The starting design is a 63-residue minibinder modelled against a bacterial NADP-dependent oxidoreductase domain-containing protein. All structures and binding changes described here are computed, not measured in the lab.

Target: MIFSSDITTRSGDSVYQLGLATRGDTHLTSQDVDRAIDQGVSYLNWYGHPDGMSQAIRQLSNCQRDQIVIATQFFARCQDQARRELDQLLKKLDTNWIDVLTFYYVETENEWETVSGKGGALGVVLQAMDEGVIRFVGLTTHQRKLAARRAERKDVSLLIIRYNTVHRRAEREVFPVTVPLCIPVFAFTGLRC

Starting design: MDNKKFIKAMMYLDEKFPDEDLDFTEEEMKQLKEIIEKASKESDEEFFKKVAKWFKKLLKKRS

In silico complex, binder last:
Amino acid sequence: MIFSSDITTRSGDSVYQLGLATRGDTHLTSQDVDRAIDQGVSYLNWYGHPDGMSQAIRQLSNCQRDQIVIATQFFARCQDQARRELDQLLKKLDTNWIDVLTFYYVETENEWETVSGKGGALGVVLQAMDEGVIRFVGLTTHQRKLAARRAERKDVSLLIIRYNTVHRRAEREVFPVTVPLCIPVFAFTGLRC
Amino acid sequence: MDNKKFIKAMMYLDEKFPDEDLDFTEEEMKQLKEIIEKASKESDEEFFKKVAKWFKKLLKKRS
Repeated sequence: MIFSSDITTRSGDSVYQLGLATRGDTHLTSQDVDRAIDQGVSYLNWYGHPDGMSQAIRQLSNCQRDQIVIATQFFARCQDQARRELDQLLKKLDTNWIDVLTFYYVETENEWETVSGKGGALGVVLQAMDEGVIRFVGLTTHQRKLAARRAERKDVSLLIIRYNTVHRRAEREVFPVTVPLCIPVFAFTGLRC
Repeated sequence: MDNKKFIKAMMYLDEKFPDEDLDFTEEEMKQLKEIIEKASKESDEEFFKKVAKWFKKLLKKRS
């Protein structure tokens, strides 16, 4: 079953607060990440390349690890790519499991059909969830109708979309579907330099 | 359609226009797919210039 009503740490705490994310043009050190965790940040989105965040994650004690959500993403669409990329993500973090894995930049229904169909990446992710390697599966997309349909069909545990005070269409196009189903929606915005 | 070029275009637009809405109508998505189809012989630089030019024109229509 893919449906989940909440994104929680393994210790059971909700992570509805502001998270920390990295992108290729940010230069957070592992000490910066450690300080954020010490200040109560419990959601870390790791871009997928070795950086200060991956260094901090590799050094977490078991107690610390259970108190945070680690989210990452990959571009896999087919099963062989999904197995390979998931193994690479786990190796880079020196861990056997992560909390959230999203399908990154899925922007068309045809592409979701590839992901979710025979030989698609979704089957690998679902098996990883059954094995405890991934706790939640998500979708990162700019297309609000595509996101709402994934929620309506209960295809994913969470959505990451663009939503802010300027881009409020999610209130009309996404939340009427996701709120009754208790599917979390996380805001994603570009980094500025 | 070349899915790698499509993803590259979306990532490029995210980086270049980080505050803009990339939710596309069916017609806008069709236009982007046509640019991608025509890009088989082009460098990434030339491809991104066409994507940026198209998106800037789209933003003017939205305003």

The binder sits on its first helix and the following loop. From the helix, Phe6, Ile7, Met10 and Met11 cover a target patch formed by Phe75, Tyr105, Glu107, Thr108 and His142, while Asp14 hydrogen-bonds to the target's Tyr105 and His142 and pairs with its Arg162. The loop makes backbone hydrogen bonds to the target, and its Asp21 and Asp23 form salt bridges with target Arg144.

The first candidate changes Lys5 to Ala, Phe6 to Arg, Glu20 to Ala and Leu32 to Phe, and is predicted to improve binding. Phe6 only packed against the target's Glu107 and Thr108. Arg6 stays against Glu107, pairs with target Glu111 and hydrogen-bonds to the backbone of Tyr105, though it nears the like-charged Arg77. The other positions have little or no target contact, but no replacement is isolated. This becomes the working design.

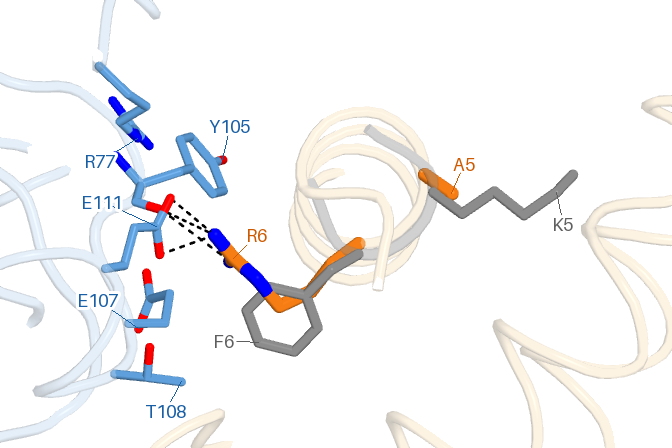
Phe6 to Arg and Lys5 to Ala near target Tyr105, Glu107 and Glu111, with old side chains gray, new ones orange and target residues blue. These views use one predicted model apiece and draw its polar contacts as dashes; only those that persist from model to model count as bonds in the text.

With Met11 to Leu, Asp19 to Tyr and Ala20 to Leu, predicted binding is far weaker. Met11 lay against the target's Tyr47, Phe75 and Tyr105, and Asp19 made a backbone hydrogen bond to target His167. The candidate cannot be placed reliably, so the cause is unclear.

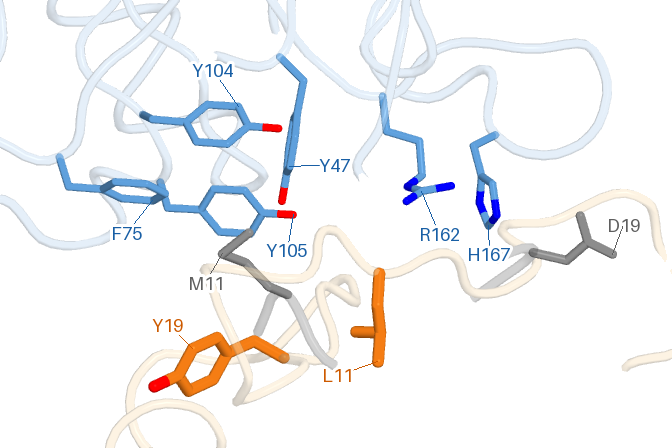
Met11 to Leu and Asp19 to Tyr, laid onto the earlier pose, with target Tyr47, Phe75, Tyr105 and His167.

Changing Asn3 to Gln, Asp23 to Glu and Ile35 to Val is predicted to impair binding severely. Position 3 moves from the target's Glu111 to its Arg77. Glu23 keeps the aspartate's contacts and adds a hydrogen bond to the backbone of target Lys145, while position 35 stays off the interface. These contacts do not explain the drop.

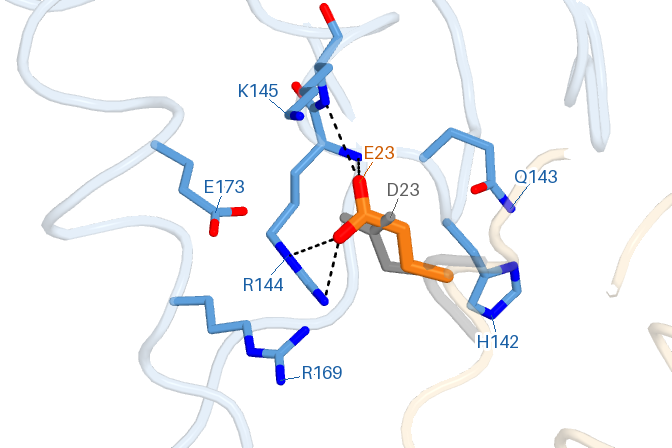
Asp23 to Glu beside target Gln143, Arg144, Lys145 and Glu173.

Lys4 to Met with Met11 to Glu gives stronger predicted binding. Met4 reaches the target's Phe75, where lysine had no steady contact. Glu11 packs among target Tyr47, Tyr104 and Tyr105 and hydrogen-bonds to the first two, plausibly because tyrosine offers both a ring for the side chain's stem and a hydroxyl for its carboxylate. Binder Ile7 also gains contact with target Tyr104. Both replacements enter the working design.

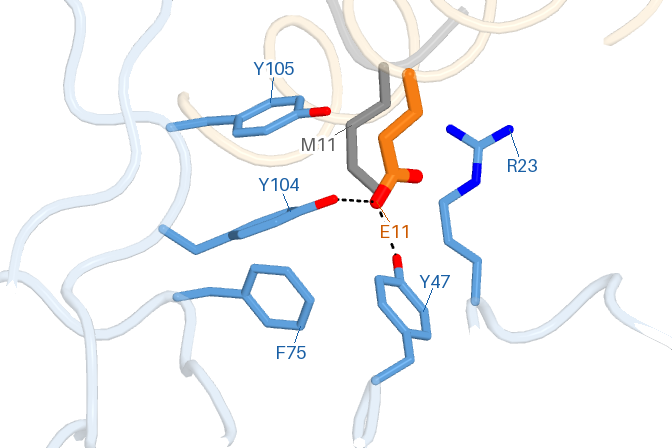
Met11 to Glu among target Tyr47, Tyr104 and Tyr105.

Predicted binding weakens with Lys8 to Arg and Met29 to Arg. Position 8 loses a hydrogen bond to target Tyr47. Arg29, on the second helix, stays against target Thr108 and adds a hydrogen bond to Gln143, but binder Pro18 loses its backbone bond to target Arg162. The losses may outweigh the gain.

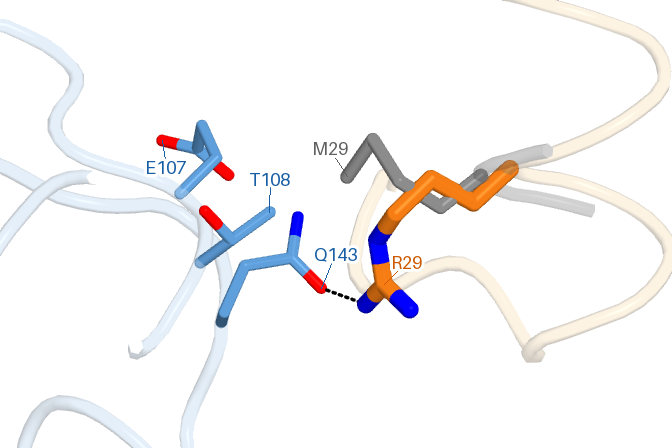
Met29 to Arg near target Glu107, Thr108 and Gln143.

Ala5 to Lys with Arg6 to Met leaves predicted binding essentially unchanged. Position 5 remains clear of the target. Met6 still packs on target Glu107, giving up arginine's salt bridge and hydrogen bond but also its proximity to target Arg77. Those polar bonds therefore seem dispensable. The working design keeps Ala5 and Arg6.

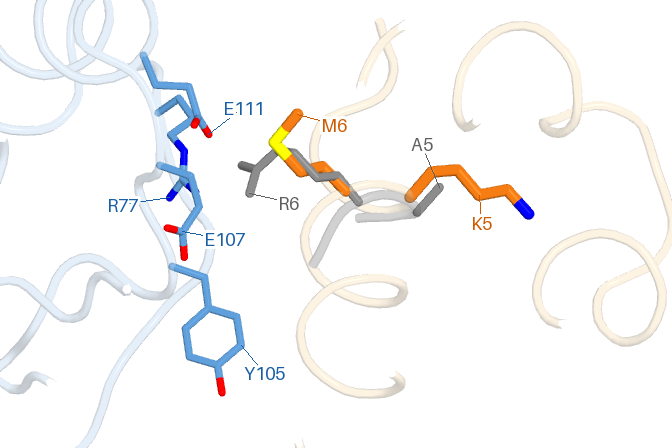
Arg6 to Met and Ala5 to Lys, with target Arg77, Tyr105, Glu107 and Glu111.

A candidate carrying Asn3 to Asp, Ile7 to Met, Glu15 to Asp and Met29 to Tyr is predicted to impair binding. Asp3 gives up a hydrogen bond to the backbone of target Phe75 and sits near the like-charged Glu111, while Met7 loses target Tyr104. Asp15 pairs with the target's Arg23 but approaches its Asp25, and Tyr29 adds packing on its Glu107. Repulsion and lost packing could both contribute.

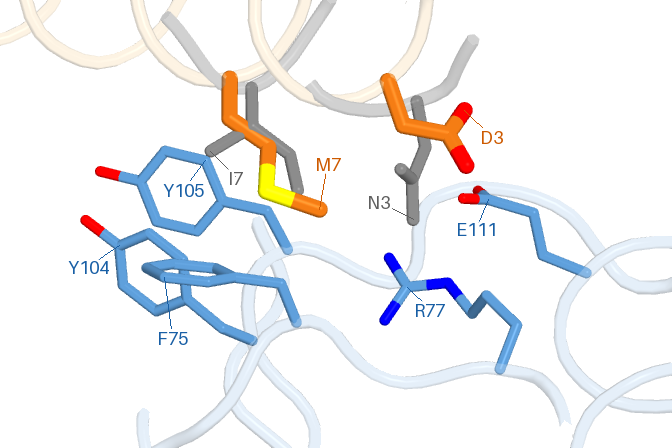
Ile7 to Met and Asn3 to Asp, with target Phe75, Tyr104, Tyr105 and Glu111.

Lys8 to Ser, Asp14 to Glu and Ala20 to Gly together make little difference to predicted binding. Ser8 drops the bond to target Tyr47. Glu14 keeps the hydrogen bonds to the target's Tyr105 and His142 but switches its salt bridge from Arg162 to Arg23, while Gly20 adds a backbone bond to Arg162. Either acid appears workable at position 14, and the working design stays as it is.

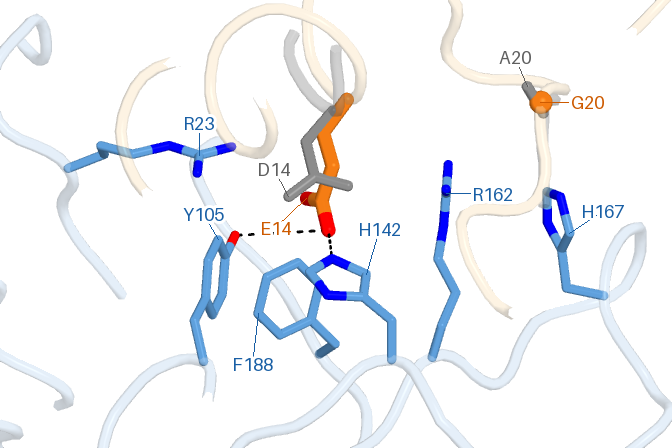
Asp14 to Glu and Ala20 to Gly, with target Arg23, Tyr105, His142, Arg162 and His167.

Asp14 to Pro with Glu15 to Gln gives weaker predicted binding. Proline still touches target His142 but cannot reproduce the aspartate's hydrogen bonds or salt bridge, and it tends to disrupt helices. Position 15 only grazes the target before and after, making the lost carboxylate at 14 the likelier cause.

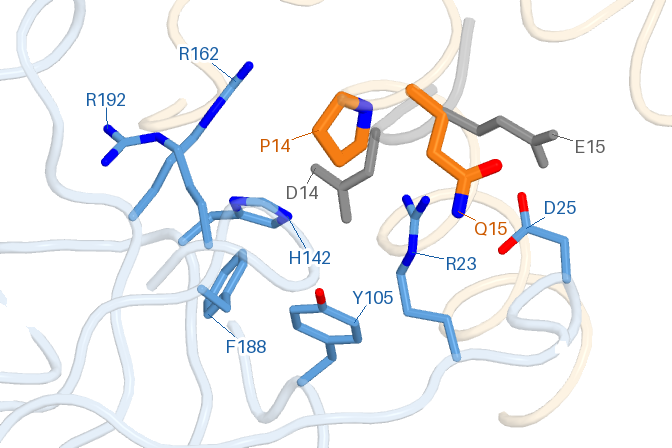
Asp14 to Pro and Glu15 to Gln, with target Arg23, Tyr105, His142 and Arg162.

Changing Met4 to Gln and Phe24 to Tyr is predicted to impair binding. Tyr24 preserves the backbone hydrogen bond to target Gln143, whereas Gln4 loses the packing on target Phe75. That suggests a hydrophobic side chain is useful at position 4, though the added hydroxyl at 24 may also matter.

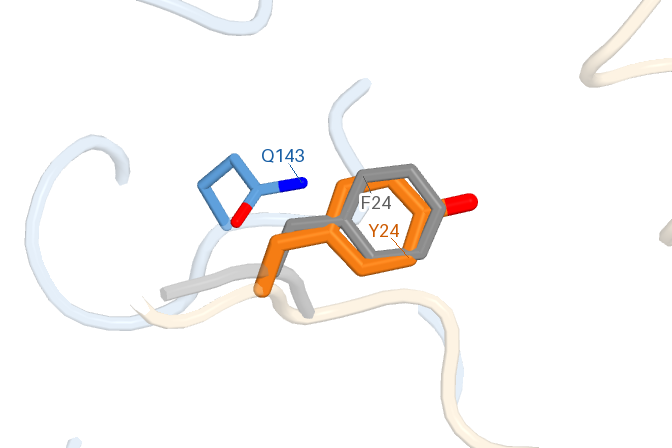
Phe24 to Tyr beside target Gln143.

Predicted binding falls sharply with Glu11 to Ile, Asp21 to Asn, Asp23 to Glu and Phe24 to Lys. No dependable pose emerges to show why. By chemistry alone, isoleucine cannot hydrogen-bond to the target's tyrosines, and asparagine lacks the charge that paired Asp21 with target Arg144 and Arg169.

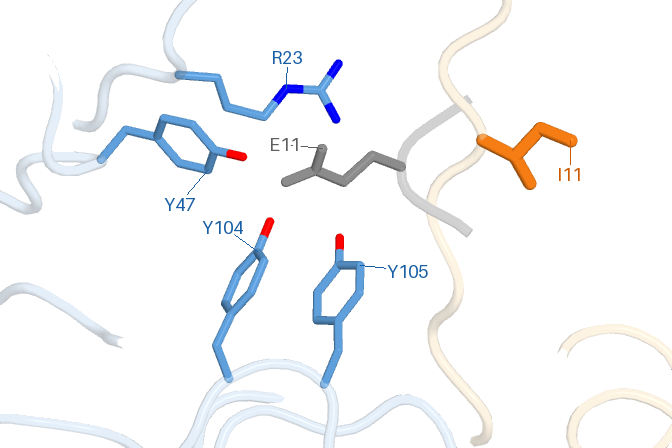
Glu11 to Ile, laid onto the earlier pose, with target Tyr47, Tyr104 and Tyr105.

For Lys8 to Trp with Ala20 to Ile, predicted binding is weaker. Trp8 loses the bond to target Tyr47, though the serine candidate tolerated that loss. Ile20 merely brushes target His167, where alanine made a backbone hydrogen bond. A bulky side chain may keep this loop from settling close.

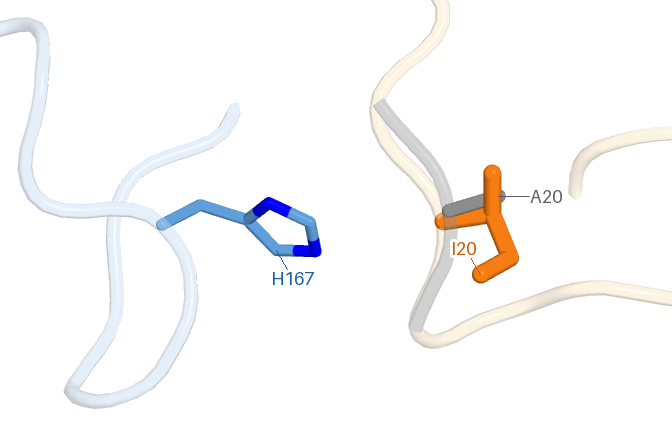
Ala20 to Ile beside target His167.

Asn3 to Asp, Asp14 to Tyr, Ala20 to Phe and Leu22 to His are together predicted to impair binding greatly. The binder shifts on the target. Asp3 trades its hydrogen bond to target Phe75 for packing, and Tyr14 lies against the target's His142, Arg162 and His167 without the former salt bridge. Phe20 loses its backbone bond to His167, and His22 lets go of target His142 and Gln143. Several anchors go at once, so none can be singled out.

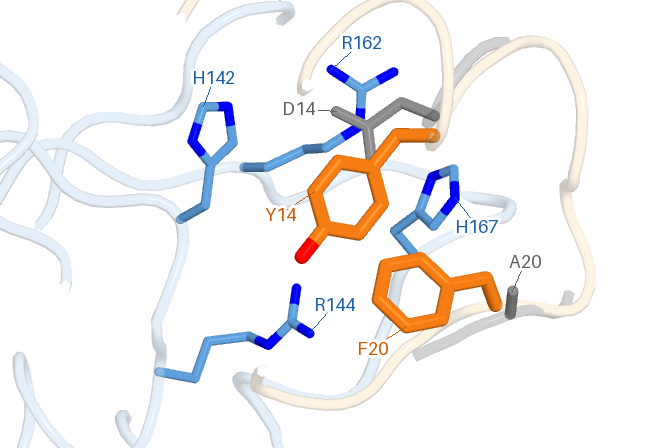
Asp14 to Tyr and Ala20 to Phe near target His142, Arg162 and His167, with the old binder laid onto the new pose.

With Asn3 to Gln, Met10 to Phe and Lys33 to Gln, predicted binding is stronger. Gln3 keeps the hydrogen bond to the backbone of target Phe75 and also packs on Arg77. Phe10 meets the same target residues as methionine, Tyr105, Glu107 and His142, and its rigid ring may fill that space better. Position 33 remains marginal, while binder Met29 gains packing on target Gln143. All three replacements join the working design.

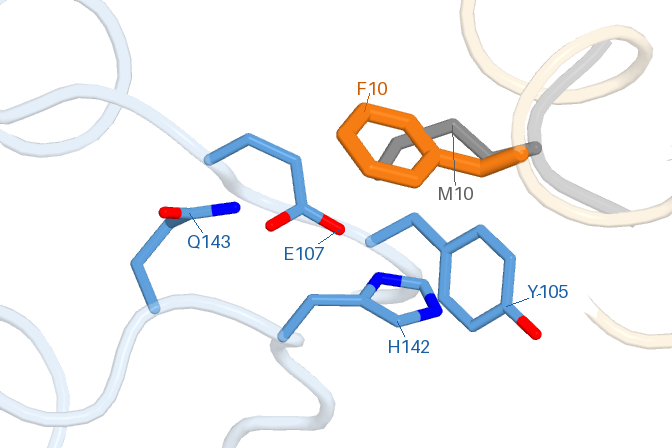
Met10 to Phe among target Tyr105, Glu107 and His142.

Glu11 to Lys with Asp23 to Glu makes predicted binding much weaker. Lys11 keeps a hydrogen bond to target Tyr47 and packing on Tyr105 but loses Tyr104, as does binder Ile7. Glu23 makes the same contacts as aspartate. The contacts point to position 11, yet every candidate with Glu23 has fared badly, so it remains suspect too.

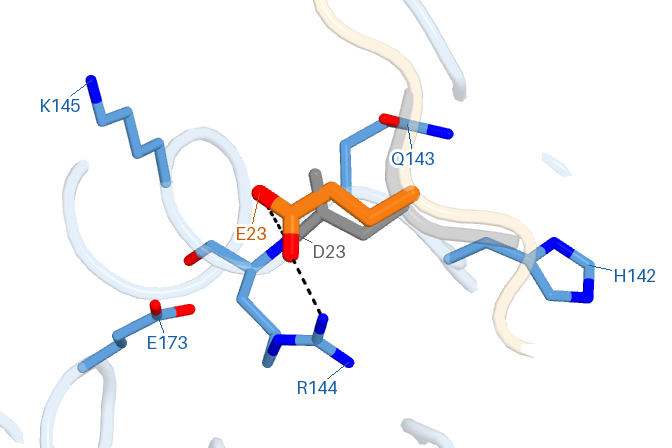
Asp23 to Glu beside target Gln143, Arg144 and Glu173.

A large loss of predicted binding follows Phe17 to Leu, Asp19 to Glu, Asp21 to Thr and Asp23 to Gly. The candidate has no trustworthy pose. It removes both carboxylates that paired with target Arg144, and glycine may loosen the loop, but these explanations are inferences.

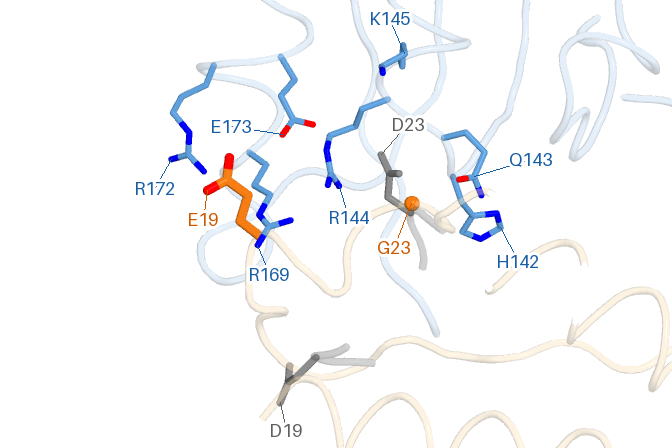
Asp23 to Gly and Asp19 to Glu, laid onto the earlier pose, with target Gln143, Arg144 and Arg169.

Glu15 to Val, Leu22 to Val and Met29 to Tyr are predicted to impair binding heavily. Val15 removes a like-charge approach to target Asp25, and Val22 keeps leucine's contacts while adding target Arg162. However, Tyr29 trades the target's Gln143 for Glu107, and binder Gln3, Arg6 and Glu11 each lose some packing. The first helix may be seated less well, though the contacts hardly account for so large a drop.

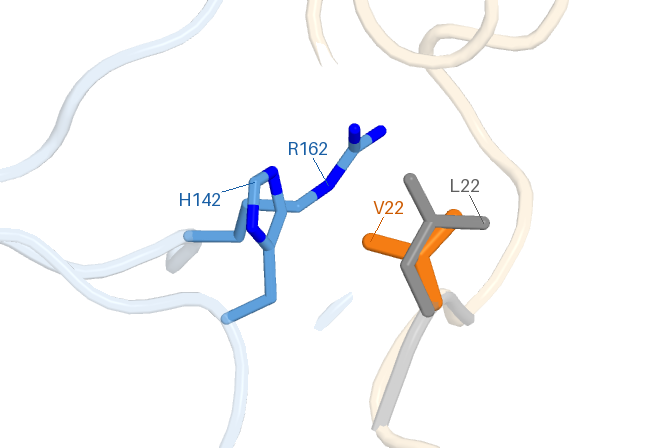
Leu22 to Val beside target His142 and Arg162.

The best design overall is the working design, with far stronger predicted binding than the start and a confidently modelled interface. It carries Gln3, Met4, Ala5, Arg6, Phe10, Glu11, Ala20, Phe32 and Gln33.

Final design: MDQMARIKAFEYLDEKFPDADLDFTEEEMKQFQEIIEKASKESDEEFFKKVAKWFKKLLKKRS

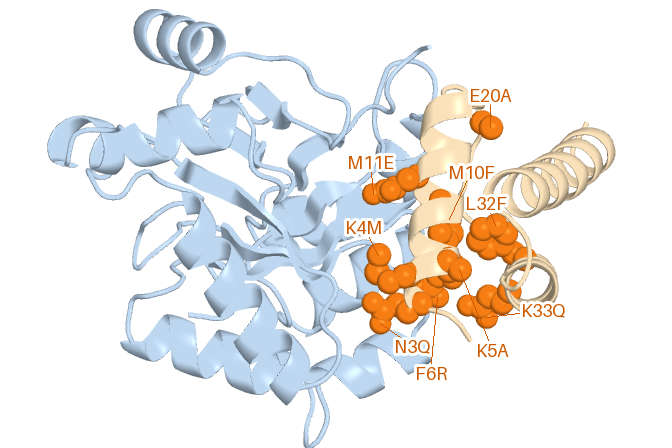
The final complex, with the target pale blue, the binder pale orange and side chains that differ from the start as orange spheres.

Although replacements were always tested in groups, the predictions favor a consistent pattern. The first helix should offer hydrophobic side chains at 4, 7 and 10 to the target's Phe75, Tyr104, Tyr105 and His142. They favor glutamate at 11 for the target's tyrosine cluster, an acid at 14 for its Tyr105, His142 and a nearby arginine, and a neutral amide at 3. Position 6 accepts arginine or methionine against target Glu107.

In the loop, the predictions favor a small residue at 20, leucine at 22 and aspartates at 21 and 23 facing target Arg144, with the backbone close to the target's Gln143, Arg162 and His167. Methionine is preferred at 29. The things to avoid, judging by the weaker predictions they accompany, are an acid at 3, leucine, isoleucine or lysine at 11, loss of the carboxylate at 14, bulk at 20 and even a conservative replacement of Asp23.